Client: How does an antibody grip a helical surface that mixes acidic and basic side chains with only a few hydrophobic ones? My target is an Hpt domain-containing protein from Marinomonas, possibly just one domain of it, and the binder is an Fv.

Target: MEEQENLIFDKASFHSRMGHNVQLISIVSKEFVKEASVQLEELKAISETGNRLDISRQAHKLKGSSAEVAGNRMQNVAFSLEQSAKRPESEVSQDTLIEKVVLLEQAFLELKKEIEQNA

Starting design: VH: EVQLQQPGPVLVKPGPSVKISCKASGFKNTDDYIHWVKQSHGKSLEWIGLVDPGADEIYYNQQFKGKATLTVDTSSSTAYMDLNSLTSEDSAVYYCTREDPSENILDVWGTGTTVTVSS VL: QIVLTQSPALMAASPGEKVTITCSVSSSSFFLPIHWYQQKSETSPKPWIYGNSNLASGVPVRFSGSGSGTSYSLTISSMEAEDAATYYCQQIKYTPETFGGGTKLEIK

Co-folded model of the target and the binder:
Amino acid sequence: MEEQENLIFDKASFHSRMGHNVQLISIVSKEFVKEASVQLEELKAISETGNRLDISRQAHKLKGSSAEVAGNRMQNVAFSLEQSAKRPESEVSQDTLIEKVVLLEQAFLELKKEIEQNA
Amino acid sequence: EVQLQQPGPVLVKPGPSVKISCKASGFKNTDDYIHWVKQSHGKSLEWIGLVDPGADEIYYNQQFKGKATLTVDTSSSTAYMDLNSLTSEDSAVYYCTREDPSENILDVWGTGTTVTVSS
Amino acid sequence: QIVLTQSPALMAASPGEKVTITCSVSSSSFFLPIHWYQQKSETSPKPWIYGNSNLASGVPVRFSGSGSGTSYSLTISSMEAEDAATYYCQQIKYTPETFGGGTKLEIK
């Protein structure tokens, strides 16, 4: 049960939410990959500035995008980054935020691979 | 009904400070960001800053750091902005407004408080 | 900081005319959601268009938004008297968030 909440891709949940509509699944999957790719490039650029409010907002977007396709692992990493960026640097260093951005990109690449194999 | 209530017009002399309240009502989630915006003589809108009630964090536009102090009292659902060292350049309409977290649009605006600093 | 430049600053249109208001962005980034607000005299701004092209609740379908890169627009397909107002574009993605200078639209 806890392993389900950290799946790379919860295909069953995503397909059920889409009513098993193959065309809708394909459209939503392709839009996710396109949008999240851009959002991650922007997040990497934002993270270099050190602006924690901007990091938190972008992480929130990526959290929402991953949730739409039942990308539970990516969603969890995005949530962790969002919450960490809301903390002062004395509690969560900028280096820690950069590490979480790297983890988020890795989670996205895993999710993209899973989605493209099952689309 | 979701509303942000601000006081009516205030007339103040140069030098002292003024504190403007922004009382939220009808909100189901009081953790949304509350922004403050200055509008000079019905012209351009300038972002002053925001409060994040959920994380107890405050973010300022650098241009207003030292001029404005933002606080929130979560028990009364009221945000405050304190403007210090008043000059005629502070004469403006000041709005509080809520950021919608999913789209980041400022979707609920306060009634506005006209501050007139007389010479 | 990202500067938003609106044009024109002031315009008038007759009922039924097509109206286009532009918002130019000082630097191009990957994706910049532009929001639009309508403000009538003596009132608070109201959300109008969000994320470049989505109408806020209650906004008539004669309004549309478009754009990408450094150029964004708000279009009214057929001007009505109630559309007379000042329109502001905004970006909130990069701190400090910024607004355009406004376009005052009058009815002829």

Consultant: It has to match charges locally while covering the exposed nonpolar patches. All structures and effects on binding here come from computation, and none has been checked by experiment. Numbering is sequential along each chain; H: and L: mark the heavy and light chains, and target residues have no prefix.

The site includes acidic Glu41, Glu42 and Asp54, basic Arg57, Lys61 and Lys86, and hydrophobic Val38, Ile46 and Leu53. Each variant is compared with the parent sequence, meaning the best design up to that point.

Client: What does L:F30I do in CDR-L1?

Consultant: Predicted affinity is essentially unchanged, so the parent sequence stays. L:Phe30 lies against Val38, Glu41 and Glu42, whereas isoleucine makes no lasting contact. L:Lys93 gains packing on Glu42, which may compensate, or the ring may simply contribute little.

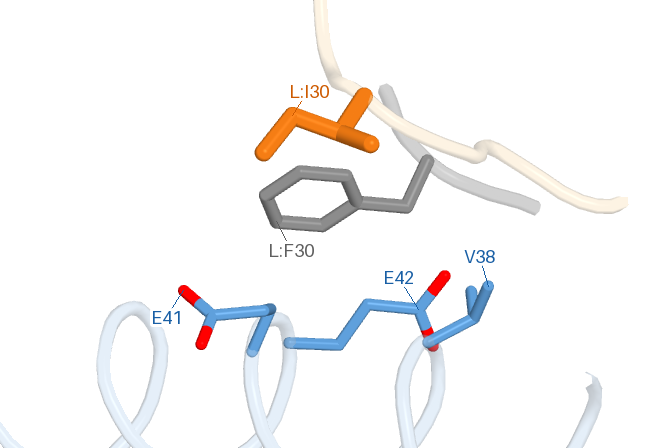
L:F30I beside Val38, Glu41 and Glu42, with the old side chain gray, the new one orange and target residues blue. These views use one predicted model apiece and draw its polar contacts as dashes; the text follows the consensus of the predictions, so the two can differ.

Client: And H:L50I in CDR-H2?

Consultant: It ranks worse and is dropped. Both isomers only graze Leu53 and Arg57, so the contacts don't explain the loss. Branching closer to the backbone may fit less comfortably here.

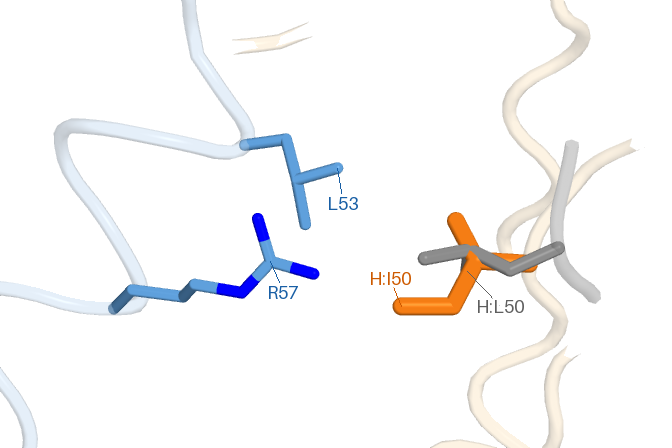
H:L50I with Leu53 and Arg57.

Client: What about H:D52K, in CDR-H2, together with L:F30W?

Consultant: The pair is expected to hurt greatly, and no reliable binding pose emerges. In the parent sequence, H:Asp52 forms a salt bridge with Lys86, so a lysine there would plausibly be repelled. Tryptophan also adds bulk where L:Phe30 meets Val38, Glu41 and Glu42, and the two effects can't be separated.

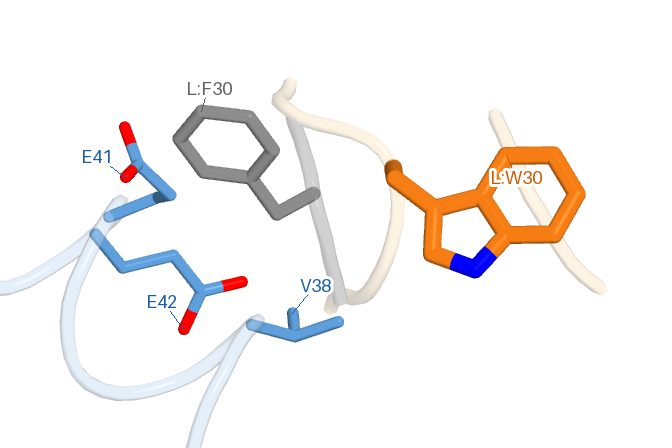
L:F30W, laid onto the earlier design's pose, with Val38, Glu41 and Glu42.

Client: How does L:F30K fare?

Consultant: It ranks about level and isn't adopted. Lysine might seem a natural partner for Glu41 and Glu42, but it forms no stable contact and gives up the ring's packing. Two quite different replacements are now tolerated, suggesting that this phenylalanine is dispensable.

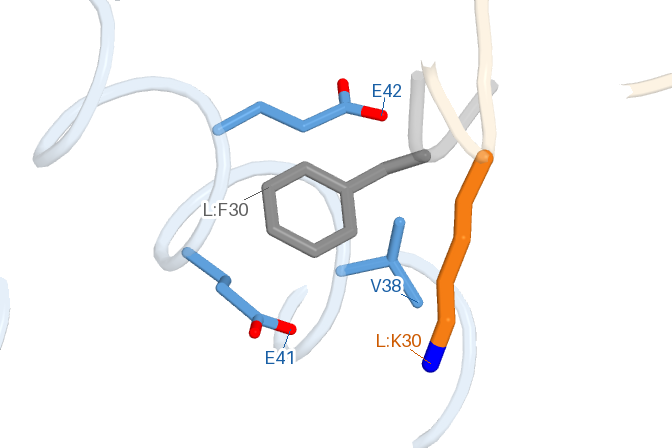
L:F30K with Val38, Glu41 and Glu42.

Client: What happens with H:Y33N in CDR-H1?

Consultant: Predicted affinity falls sharply, so tyrosine stays. H:Tyr33 rests on Leu53, and with asparagine the complex has no dependable pose. A short polar amide probably cannot replace the broad ring that covers this hydrophobic side chain.

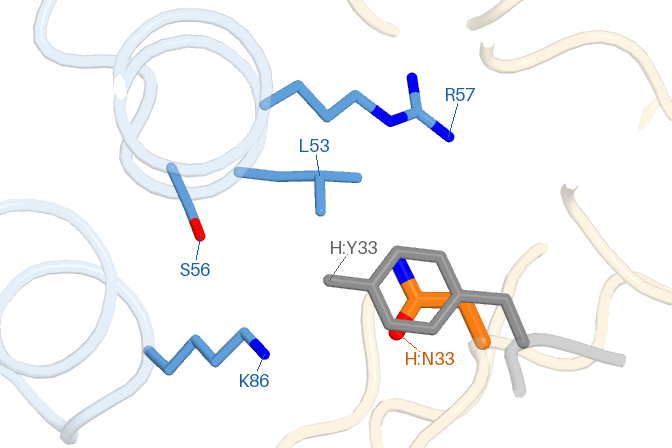
H:Y33N with Leu53, Ser56, Arg57 and Lys86.

Client: And L:Y94R in CDR-L3?

Consultant: It is computed to be favorable and becomes the parent sequence. Tyrosine packs against Ile46, while arginine only brushes Ala45, Ile46, Thr49 and Asp54. Next door, L:Lys93 gains a hydrogen bond to Gln58. That bond, or the added positive charge near Glu42 and Asp54, may account for the gain.

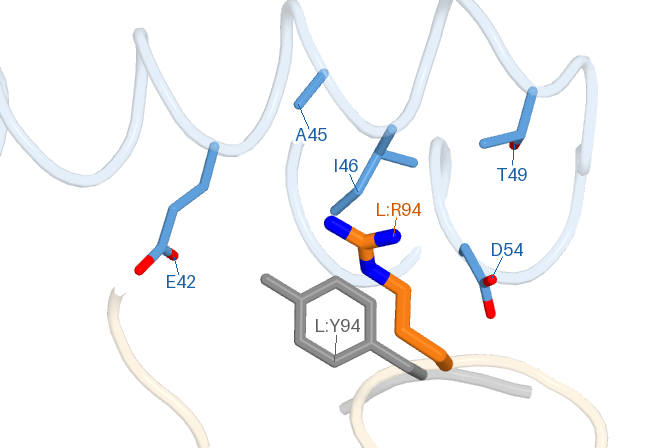
L:Y94R with Glu42, Ala45, Ile46, Thr49 and Asp54.

Client: Suppose H:P101L, in CDR-H3, is combined with L:F30V.

Consultant: That variant ranks better, and both substitutions carry forward. Leucine, like the proline before it, makes only glancing contact with His60, and valine loses the phenylalanine's packing on Glu42. The contacts offer no clear reason. Removing proline could let the loop relax, but neither substitution is isolated.

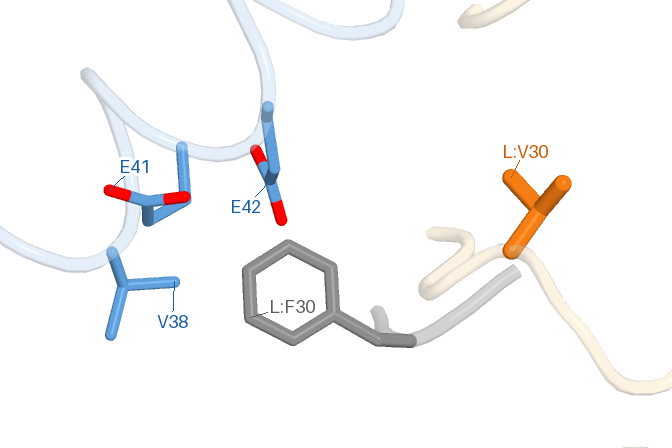
L:F30V with Val38, Glu41 and Glu42.

Client: What of H:A55Y in CDR-H2 with L:I92A in CDR-L3?

Consultant: The combination is far inferior by the score and is discarded. H:Ala55 touches Lys86; tyrosine extends that packing to Gln83 and Arg87 and hydrogen bonds to Gln83. L:Ala92 keeps the backbone hydrogen bond to Arg57 but loses isoleucine's packing against it. Uncovering Arg57 may cost more than the tyrosine offers, though either change could be responsible.

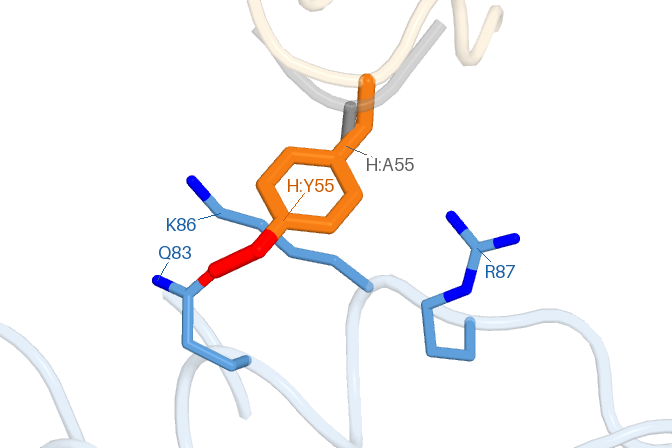
H:A55Y with Gln83, Lys86 and Arg87.

Client: How about H:A55F, H:I58T and L:F31S together?

Consultant: Predicted affinity holds about steady, and none is kept. H:Phe55 spreads over Gln83, Lys86 and Arg87, where alanine reaches only Lys86. H:Ile58 in CDR-H2 and its replacement both stay clear of the target, while L:Phe31 in CDR-L1 and the serine each skim Glu42. A ring at H:55 thus seems tolerable, which casts some suspicion on L:I92A in the previous variant.

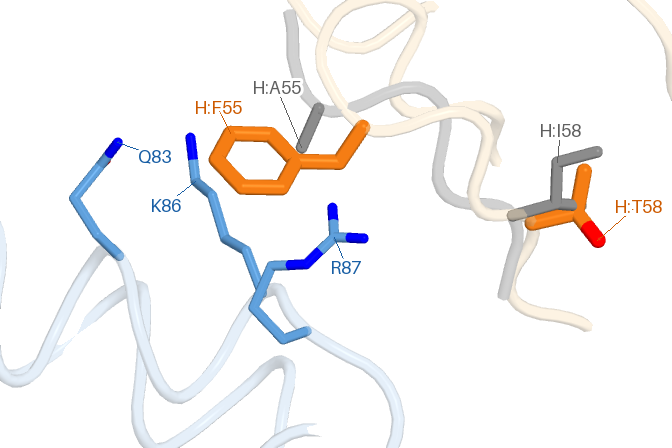
H:A55F and H:I58T with Gln83, Lys86 and Arg87.

Client: What do H:D56G, L:N52T and L:K93Q do as a set?

Consultant: They are expected to help, and all three enter the parent sequence. The first two, in CDR-H2 and CDR-L2, have no persistent target contact before or after. In CDR-L3, glutamine trades lysine's salt bridge with Glu42 for a hydrogen bond and packing, while still bonding to Gln58. L:Val30 now also meets Glu41, and L:Phe31 meets Val38 and Gln39. CDR-L1 may be seated more closely, but the credit belongs to the set.

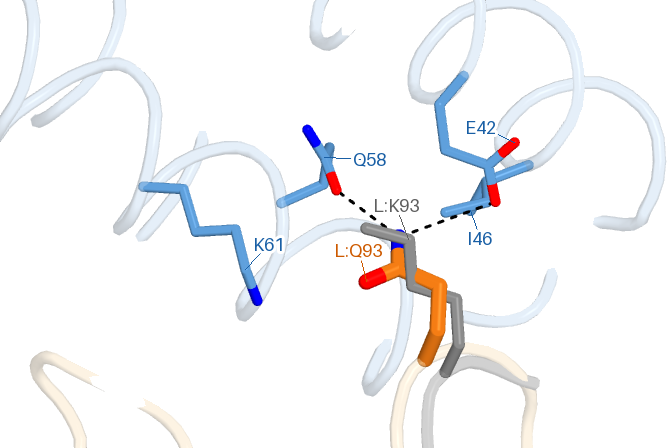
L:K93Q with Glu42, Ile46, Gln58 and Lys61.

Client: And H:Y33Q with H:L50Y and, in CDR-H3, H:S102R?

Consultant: This ranks much worse and is set aside. H:Tyr33 and H:Leu50 both pack against Leu53 in the current parent sequence; their replacements hydrogen bond to Arg57 instead. H:Ser102 grazes His60, and arginine finds no regular partner. Although L:Thr95 gains contact with Leu53, the light chain loses L:Phe31 packing on Lys61, L:Ile92 packing on Arg57 and the L:Gln93 bond to Glu42. As with H:Y33N, polar groups appear to be a poor exchange for covering Leu53.

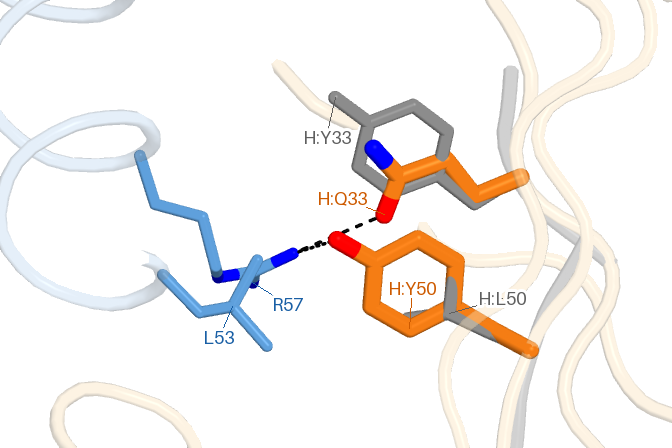
H:Y33Q and H:L50Y with Leu53 and Arg57, the old binder laid onto the new pose.

Client: What is the effect of L:S29L in CDR-L1 plus L:R94D?

Consultant: It is computed to be strongly unfavorable, so neither is retained. In the parent sequence, L:Ser29 hydrogen bonds to Glu42, and L:Arg94 now forms a salt bridge with Glu42 and lies against Ile46. Neither replacement holds a contact, and the binder shifts. L:Phe31 moves from Val38 and Gln39 to Ile46, L:Val30 leaves Glu41, and L:Gln93 bonds through its backbone to Asn51. Removing two partners of Glu42 while adding a like charge is a plausible cause.

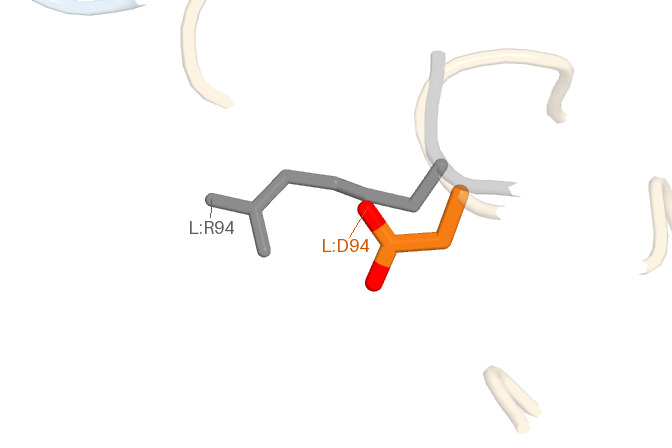
L:R94D, with the old binder laid onto the new pose and no target residue near enough to draw.

Client: What about H:D52G alone?

Consultant: Predicted affinity falls steeply, and aspartate stays. That is surprising, because H:Asp52 only just reaches Lys86 in this parent sequence. Glycine loses that contact, and changes spread: H:Asn104 switches its hydrogen bond from Lys61 to His60, H:Leu101 leaves His60, and L:Val30 leaves Glu41. New contacts from H:Glu57 to Pro88 and from H:Tyr59 to the Leu53 backbone evidently don't compensate. The aspartate may shape CDR-H2 as well as offset the charge of Lys86.

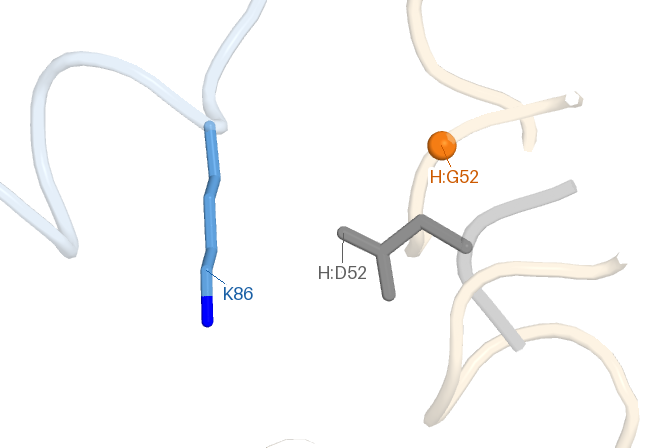
H:D52G with Lys86.

Client: How do H:D52Y, H:N104Y and L:T95Y fare together?

Consultant: They are expected to hurt badly, leaving no credible pose, and are rejected. They remove the aspartate near Lys86, the hydrogen bond from H:Asn104 in CDR-H3 to Lys61, and the side chain with which L:Thr95 in CDR-L3 supplements its backbone bond to Asp54. Three large rings may crowd sites suited to compact polar residues, but their individual shares are unknown.

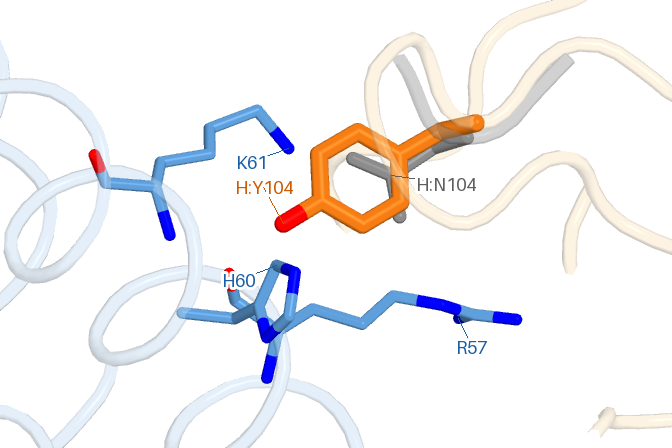
H:N104Y, laid onto the earlier design's pose, with Arg57, His60 and Lys61.

Client: And H:D31Q, in CDR-H1, with H:N104Q?

Consultant: The pair is inferior by the score and isn't carried forward. Neither residue at H:31 engages the target consistently. H:Gln104, one methylene longer than asparagine, abandons Lys61 to pack on Arg57 and bond to its backbone. The shorter amide may have the more suitable reach, although losing a negative charge at H:31 could also matter.

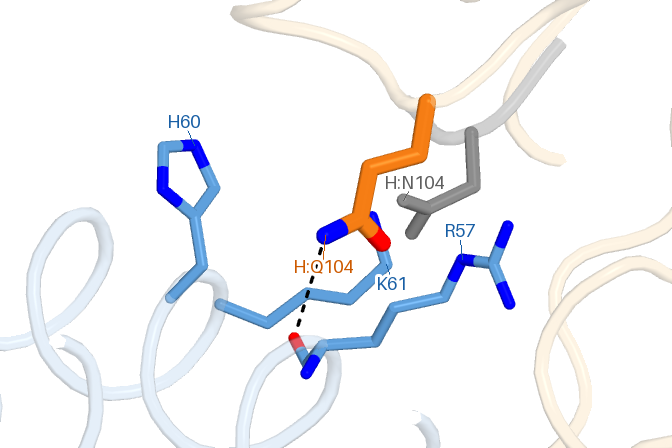
H:N104Q with Arg57, His60 and Lys61.

Client: What about H:E99D in CDR-H3, with L:I92A and L:Q93K?

Consultant: That ranks worse, leaving the parent sequence in place. H:Asp99 preserves glutamate's salt bridge with Arg57, but L:Ala92 loses both the packing and the backbone bond there. L:Lys93 keeps the Gln58 bond and Glu42 packing, yet lacks glutamine's hydrogen bond to Glu42. H:Tyr33 gains contact with Arg57, while L:Val30 leaves Glu41 and L:Phe31 leaves Gln39 and Lys61. Both variants containing L:I92A do poorly, which suggests the isoleucine matters without proving it.

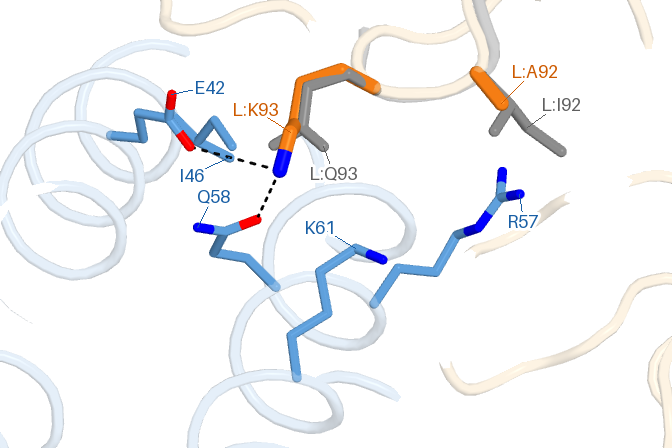
L:Q93K and L:I92A with Glu42, Ile46, Arg57, Gln58 and Lys61.

Client: Which design is best overall?

Consultant: The one carrying H:D56G, H:P101L, L:F30V, L:N52T, L:K93Q and L:Y94R. It ranks far better than the start, and its interface is predicted with confidence.

Final design: VH: EVQLQQPGPVLVKPGPSVKISCKASGFKNTDDYIHWVKQSHGKSLEWIGLVDPGAGEIYYNQQFKGKATLTVDTSSSTAYMDLNSLTSEDSAVYYCTREDLSENILDVWGTGTTVTVSS VL: QIVLTQSPALMAASPGEKVTITCSVSSSSVFLPIHWYQQKSETSPKPWIYGTSNLASGVPVRFSGSGSGTSYSLTISSMEAEDAATYYCQQIQRTPETFGGGTKLEIK

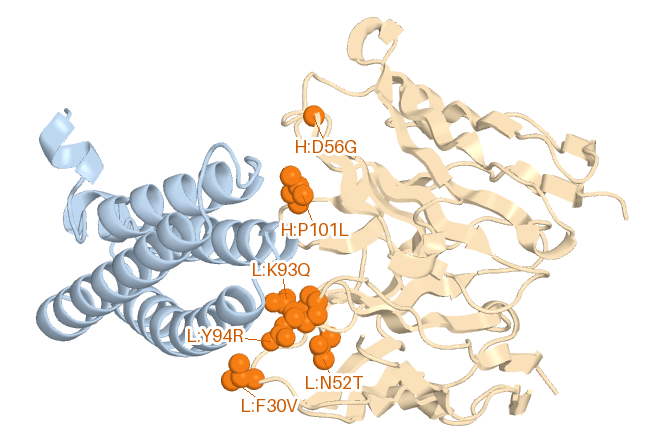
The whole final complex, with the target pale blue, the binder pale orange and side chains that differ from the start as orange spheres.

Client: So what does this target want from a binder?

Consultant: The predictions favor nonpolar cover for Leu53, supplied by H:Tyr33, H:Leu50 and H:Tyr59. They favor acids beside Arg57, namely H:Glu99 and L:Glu97, with L:Ile92 adding packing and a backbone bond. Glu42 suits hydrogen bond donors and a positive charge, from L:Ser29, L:Gln93 and L:Arg94, the last also lying against Ile46. Compact polar side chains serve Asp54 and Lys61, through L:Thr95 and H:Asn104. Around the edges, L:Phe31 covers Val38 and Gln39, H:Leu101 meets His60, and H:Ala55 meets Lys86.

The modeled results argue against small or polar replacements for H:Tyr33, against branching H:Leu50 into isoleucine, and against losing H:Asp52, however light its contact looks. With less certainty, since these changes come in combinations, they discourage an acid at L:94, trimming L:Ile92, and enlarging H:Asn104 or L:Thr95. L:30 accepts several side chains, and extra contacts at H:55 bring no predicted gain in the combinations tried.